# A nanobody against a clostridial YabP/YqfC family sporulation protein

Target, a YabP/YqfC family sporulation protein from Clostridia: MGEKTDKVRFGLTGGTIRTEILGSRRLILEGCDGIVEYGAEEIGFRCGRQQVWVKGKNLQLVRVEEDSAVLTGKIEEVAYR

Starting nanobody: QVQLVESGGGLVQAGGSLRLSCAASGSLFDFAAIGWYRQAPGKQRELVAAIVGRFLKYYADSVKGRFTISRGNAKNTVYLQMNSLSVEDTAVYYCAASKNPPFSIERLFEGASYWGQGTQVTVSS

Folding the sequences together gives this model.
Amino acid sequence: MGEKTDKVRFGLTGGTIRTEILGSRRLILEGCDGIVEYGAEEIGFRCGRQQVWVKGKNLQLVRVEEDSAVLTGKIEEVAYR
Amino acid sequence: QVQLVESGGGLVQAGGSLRLSCAASGSLFDFAAIGWYRQAPGKQRELVAAIVGRFLKYYADSVKGRFTISRGNAKNTVYLQMNSLSVEDTAVYYCAASKNPPFSIERLFEGASYWGQGTQVTVSS
Repeated sequence: MGEKTDKVRFGLTGGTIRTEILGSRRLILEGCDGIVEYGAEEIGFRCGRQQVWVKGKNLQLVRVEEDSAVLTGKIEEVAYR
Repeated sequence: QVQLVESGGGLVQAGGSLRLSCAASGSLFDFAAIGWYRQAPGKQRELVAAIVGRFLKYYADSVKGRFTISRGNAKNTVYLQMNSLSVEDTAVYYCAASKNPPFSIERLFEGASYWGQGTQVTVSS
């Protein structure tokens, strides 16, 4: 797991959004609690009162946990809203 | 809006198999979660199996290795293949779908979700 060396525990405490992108093919999202909208080219995540929107191609969720998700595909844009 | 209709329930002897179907009035491809719950008499409804996204599958511990959730070839169907059935599997089985689930696997369909009317599965010993 090469991404372990890139992991950043940057002074974050509950409710803080963390996004880790590895090689534009994998996105790890922490600090979110649900899905706002789902599709193969755009997925919106609910993160308290903020949303994180991911645009790309062939986006697929490969893991979902209580406060985190991992998706794969071609990651083209990540927007905080 | 989508309507969900379950079918395929019935009476089966222990050790037997059934395949439940869930037909939607529209496409299920844009639903972030689809799945099956069951409720036995006098018990709370419990999650049996779910698909999150297109391919991520989840199963309750009590059914792992015996039940398989799958999408149909059409974009509006979901199946539950139930093998090695026992009396403990007797319940009404409900299909459910959600566009905006929370990240909790056990609570995927709490809140604003679409539910079918249920189909009875009875396993005789």

The site consisted mostly of strands, spanning roughly target residues C32 to Y38 and Q60 to A69. From the binder's CDR1, A32 rested against target I35 and Y38. In CDR2, R54 made a backbone hydrogen bond to target Y38, while F55 and L56 lay along the strand from Q60 to V64. In CDR3, N100 met target V36, P101 met I35, and F103 sat between the two stretches.

Structures and binding outcomes alike came from computation, not experiment. Residues are numbered sequentially along each chain, without an antibody scheme, and every swap was in the binder.

## 1. L56->I and P101->A

The model suggested that L56->I with P101->A left affinity higher than before. Isoleucine kept leucine's contacts with target V62, R63 and V64 and added L61, perhaps fitting this largely hydrophobic strand better. Alanine gave up proline's packing against target I35 but retained the backbone hydrogen bond. This mutant became the current lead.

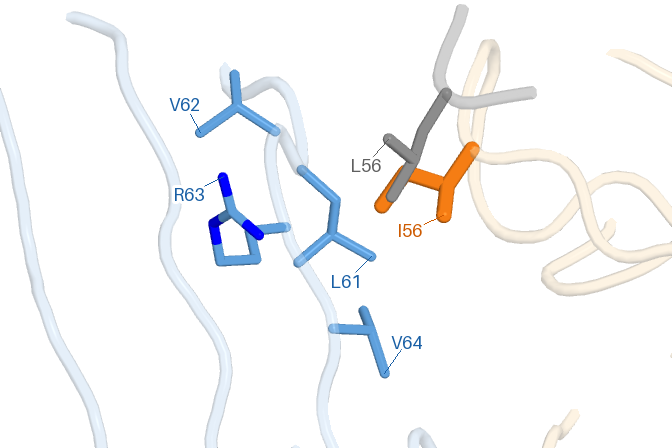
L56->I beside target L61, V62, R63 and V64, with the old side chain gray, the new one orange and target residues blue. Only one of the repeated predictions is pictured each time, with dashes for its possible hydrogen bonds; the text counts only contacts that most of the models share.

## 2. A32->I and F103->M

The mutant carrying A32->I and F103->M was predicted to associate far less readily than the current lead. In the lead, A32 touched target I35, and the F103 ring nestled among target residues including I35, F45 and V64. Flexible methionine may have replaced that ring poorly, but the mutant could not be placed reliably.

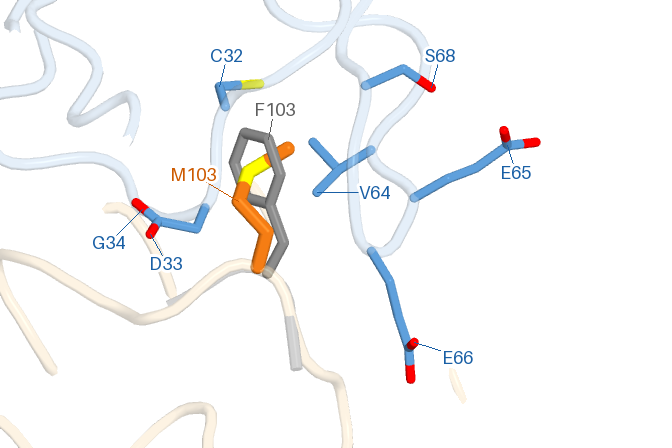
F103->M among target C32, D33, G34, V64 and E66.

## 3. G53->L and R54->T

Our model suggested that G53->L with R54->T severely hindered recognition. G53 had grazed target Y38 and L61, and R54 had formed a backbone hydrogen bond to Y38. No trustworthy complex emerged, so crowding or a change in loop shape remained conjecture.

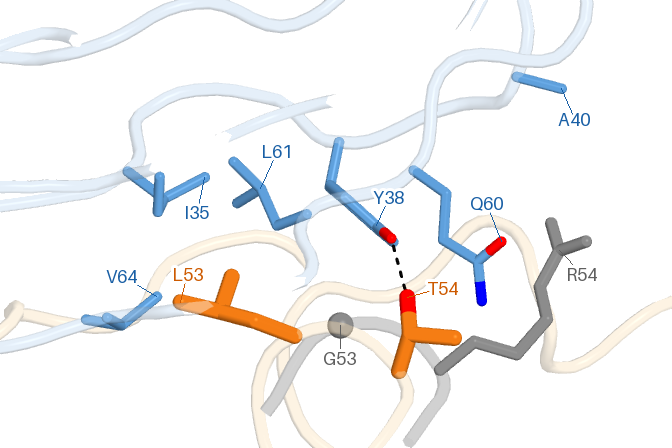
G53->L and R54->T near target Y38, Q60 and L61.

## 4. K99->M and F103->I

Given K99->M and F103->I, predicted binding dropped sharply. K99 had only skimmed target V36, E37 and Y38, whereas F103 was extensively packed. Losing the ring seemed the likelier cause, although the swaps came together and the mutant's position was uncertain.

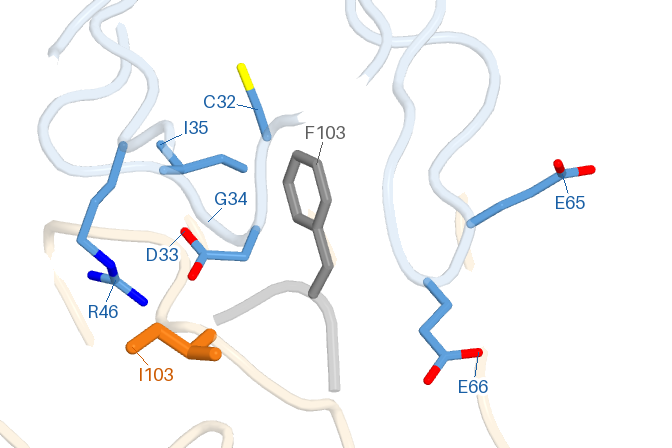
F103->I, overlaid on the lead's pose, near target C32, D33, I35 and E66.

## 5. V52->L and P102->F

The computed consequence of V52->L and P102->F was roughly preserved binding. Both larger side chains firmed up glancing contacts, L52 against target V64 and F102 against target R46, while binder F103 lost touch with target D67. The added packing brought no evident net benefit, and neither swap was kept.

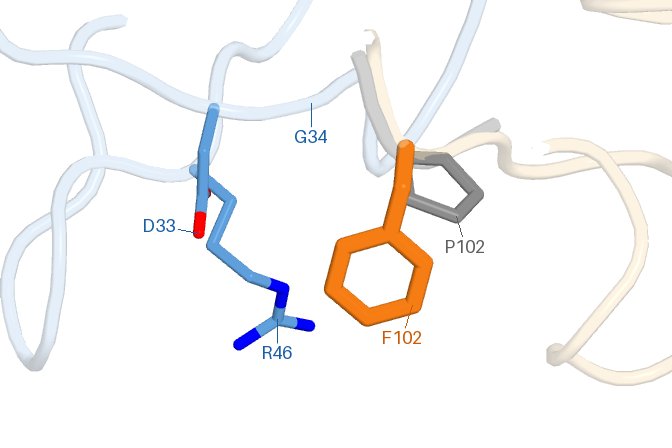
P102->F beside target D33, G34 and R46.

## 6. F55->L and N100->T

With F55->L and N100->T applied, binding was expected to be enhanced. Leucine settled against target Q60, which phenylalanine had scarcely reached. Threonine, like asparagine, lay against target V36, and its methyl group may have suited that nonpolar neighbor better. Both swaps joined the current lead.

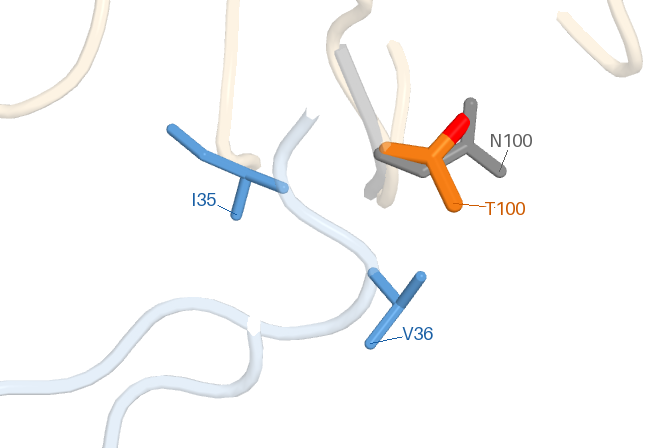
N100->T beside target I35 and V36.

## 7. A32->W and K99->Y

The model suggested that A32->W with K99->Y left affinity far lower than before. In the current lead, A32 rested on target I35 and K99 on target E37. Tryptophan may have been too bulky, and tyrosine removed a positive charge beside an acidic residue, but there was no dependable structure to check either idea.

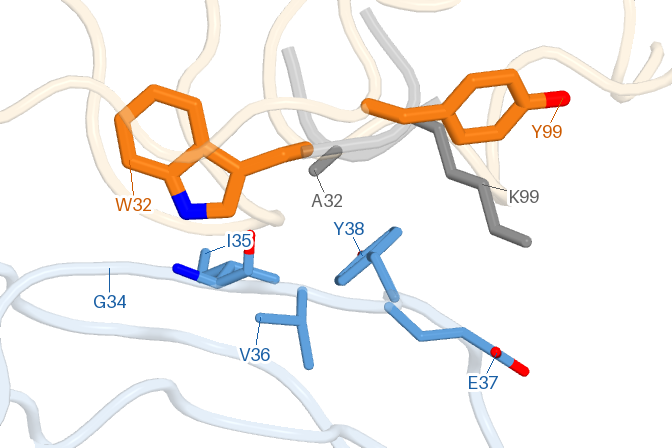
A32->W and K99->Y, overlaid on the lead's pose, near target I35, V36, E37 and Y38.

## 8. V52->K and K99->Y

The mutant bearing V52->K and K99->Y was predicted to associate much less readily than the current lead. Its orientation on the target was unresolved. V52 had sat at the edge of target I35 and L61, a hydrophobic setting probably ill suited to lysine, and the mutant again lacked the positive charge beside target E37.

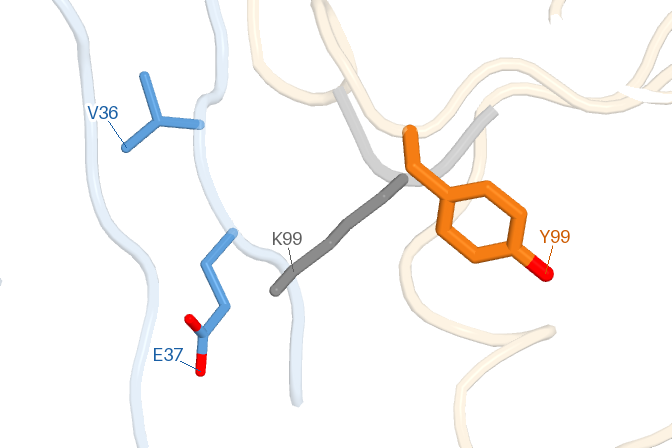
K99->Y, overlaid on the lead's pose, beside target V36 and E37.

## 9. F31->Y and F103->M

Our model suggested that F31->Y with F103->M greatly hindered recognition. F31 had only brushed target Y38, and the new contacts could not be established. A second large loss with methionine at 103, under a different partner swap, pointed toward the missing ring without isolating it.

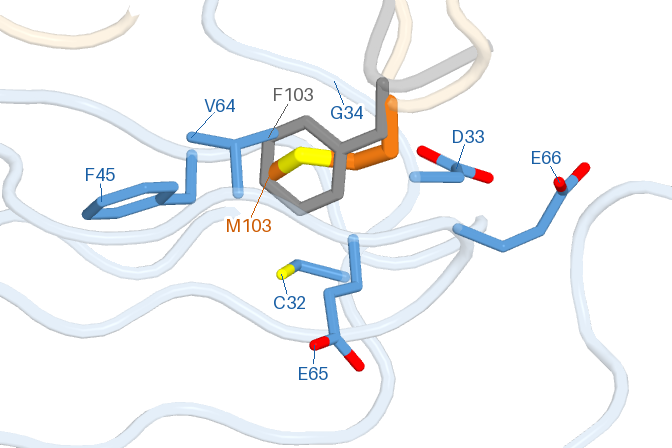
F103->M among target C32, D33, F45, V64 and E66.

## 10. G53->W and R54->M

Given G53->W and R54->M, modelled binding fell steeply. Both original residues had adjoined target Y38, and the mutant found no convincing placement. Glycine takes little room and allows unusual backbone angles, so tryptophan may have disturbed the neighboring hydrogen bond to Y38.

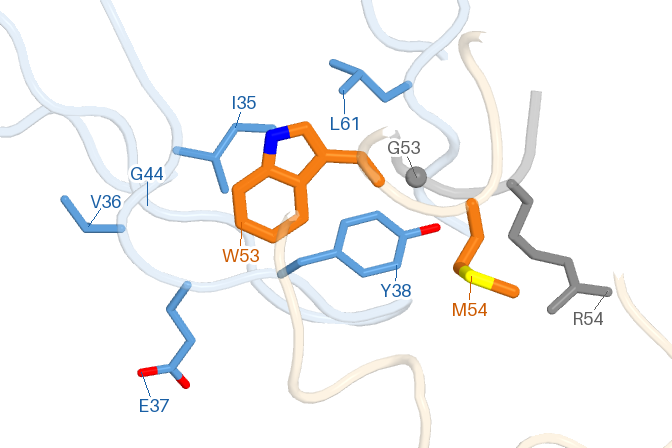
G53->W and R54->M, overlaid on the lead's pose, near target I35, Y38 and L61.

## 11. A32->I and L55->G

The predicted consequence of A32->I and L55->G was greatly weakened binding. Isoleucine reached target Y38 as well as I35, but glycine surrendered leucine's contact with target Q60. Binder A101, which by now packed against target I35 in the lead, lost that contact too. A larger residue at 32 may thus have gained contact at a neighbor's expense.

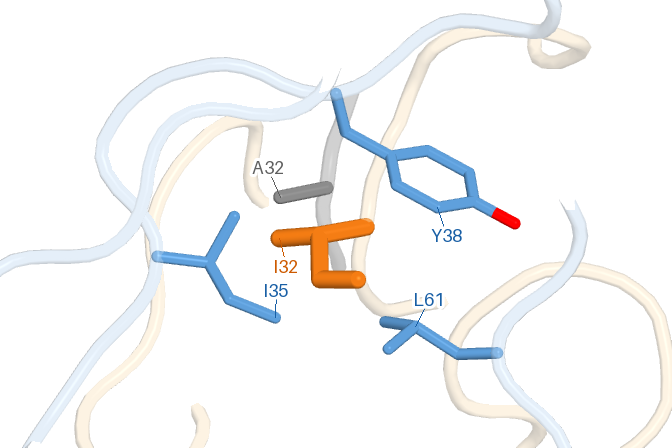
A32->I beside target I35, Y38 and L61.

## 12. I56->P and F103->L

With I56->P and F103->L applied, binding was expected to be reduced. Proline lost isoleucine's hold on target L61 through V64, and binder L55 shifted from target Q60 to L61, V62 and R63. Leucine at 103 kept the backbone hydrogen bond with target D33 but no longer reached F45 or A69, suggesting an underfilled pocket. Binder A101 also stopped packing against target I35.

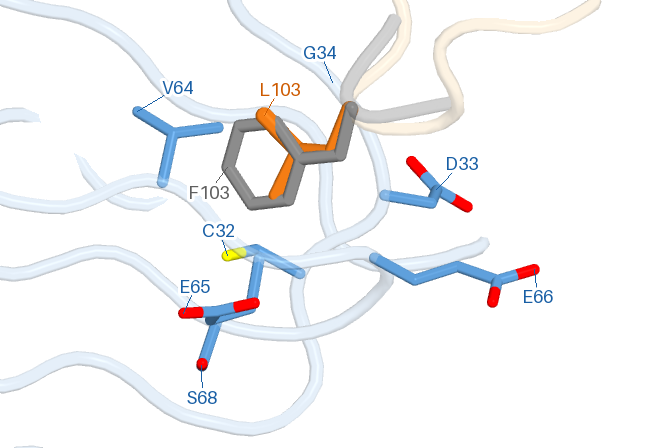
F103->L among target C32, D33, V64, E66 and S68.

## 13. T100->S and F103->L

The model suggested that T100->S with F103->L left affinity much lower than before. Serine still touched target V36, but leucine again missed target F45 and A69, and binder A101 again lost its packing against target I35. The contacts did not explain why this mutant fared worse than the previous one.

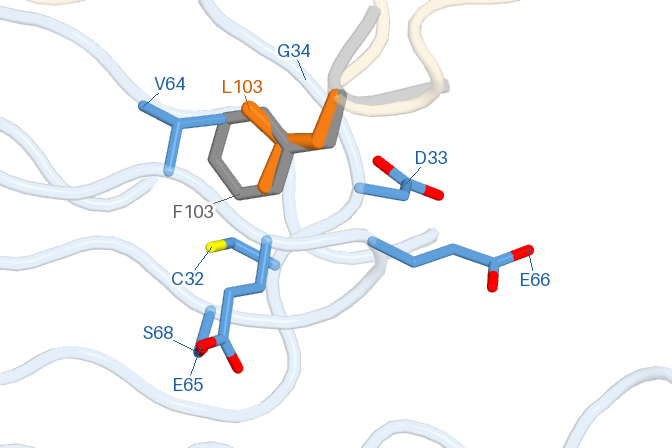
F103->L beside target D33, G34, V64, E65 and S68.

## 14. G53->W and T100->M

The mutant with G53->W and T100->M was predicted to associate far less readily than the current lead. G53 had lightly touched target Y38, and T100 had rested on target V36. Either larger side chain might have crowded this strand, though no reliable bound arrangement was obtained.

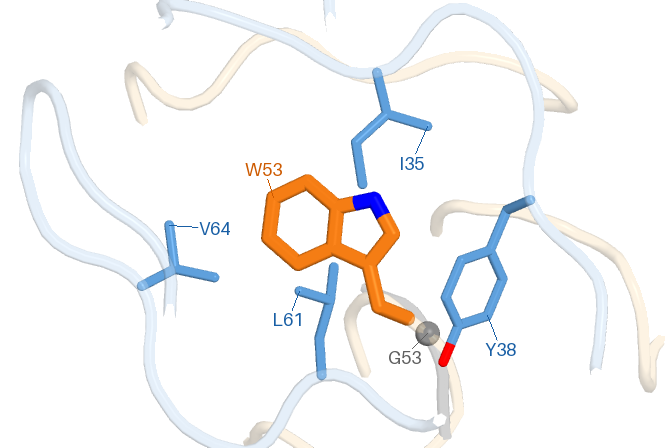
G53->W near target I35, Y38, L61 and V64.

## 15. S104->K and G111->T

Our model suggested that S104->K with G111->T enhanced recognition. Serine had made no lasting contact, whereas lysine lay against target E66 and formed a salt bridge with it. Position 111 had no persistent contact before or after, and binder A101 lost its packing against target I35. The charge pair was the likeliest explanation, though it was not tested alone. Both swaps entered the current lead.

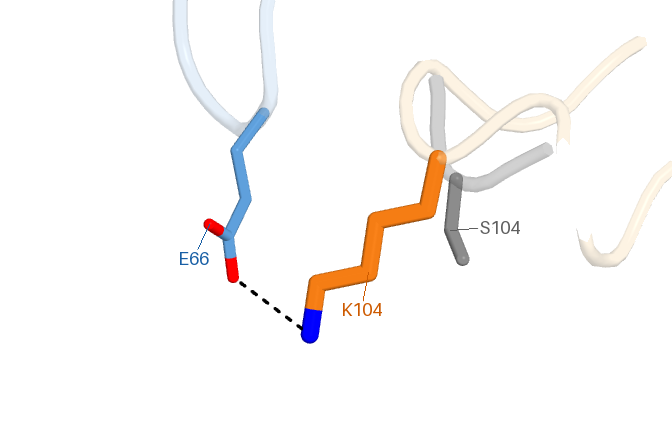
S104->K beside target E66.

## 16. G53->A and T100->S

Given G53->A and T100->S, predicted binding stayed about level. Where glycine had grazed target Y38, alanine packed against Y38 and L61 and made backbone hydrogen bonds to Y38 and Q60. Binder R54 gained hydrogen bonds to target Y38, Q60 and the L59 backbone, while serine kept the contact with target V36. The contacts left the lack of improvement unexplained, and neither swap was retained.

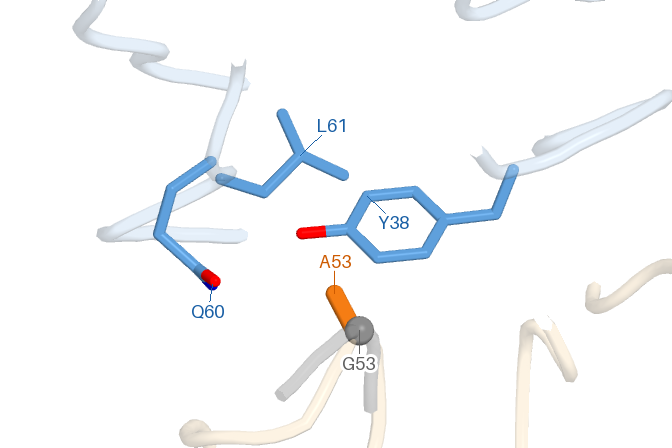
G53->A beside target Y38, Q60 and L61.

## The final design and the target's preferences

The best design was mutant 15, which carried F55->L, L56->I, N100->T, P101->A, S104->K and G111->T. Its interface was modelled with confidence, and its predicted binding was far better than that of the starting nanobody.

Final nanobody: QVQLVESGGGLVQAGGSLRLSCAASGSLFDFAAIGWYRQAPGKQRELVAAIVGRLIKYYADSVKGRFTISRGNAKNTVYLQMNSLSVEDTAVYYCAASKTAPFKIERLFETASYWGQGTQVTVSS

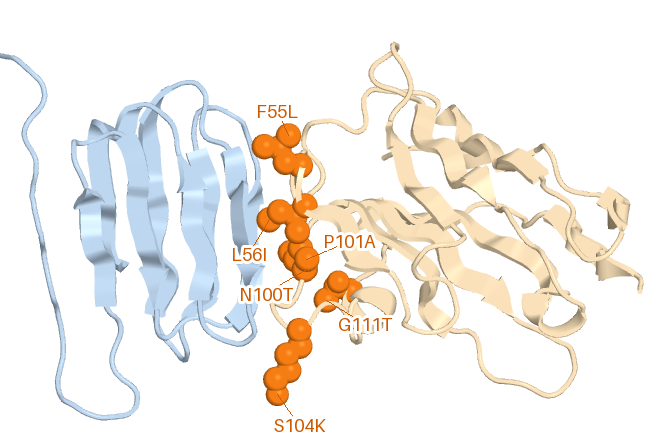
The whole final complex, with the target pale blue, the binder pale orange and side chains that differ from the start as orange spheres.

The predictions favored an interface centered on phenylalanine at binder position 103, reaching target I35, F45, V64 and A69, with backbone hydrogen bonds from 103 to target D33, 101 to I35 and 54 to Y38. Around this core they favored aliphatic side chains at 55 and 56 along target Q60 to V64, a compact residue such as threonine at 100 against target V36, and a positive charge at 104 facing target E66.

Because swaps came in pairs, preferences at single positions remained inferences. Still, the predictions argued against methionine, isoleucine or leucine at 103, enlarging A32, or placing bulky residues at 53, where alanine was tolerated. Glycine at 55, proline at 56, lysine at 52 and replacements of R54 or K99 appeared only in poorer mutants. Extra contacts alone did not ensure better predicted binding.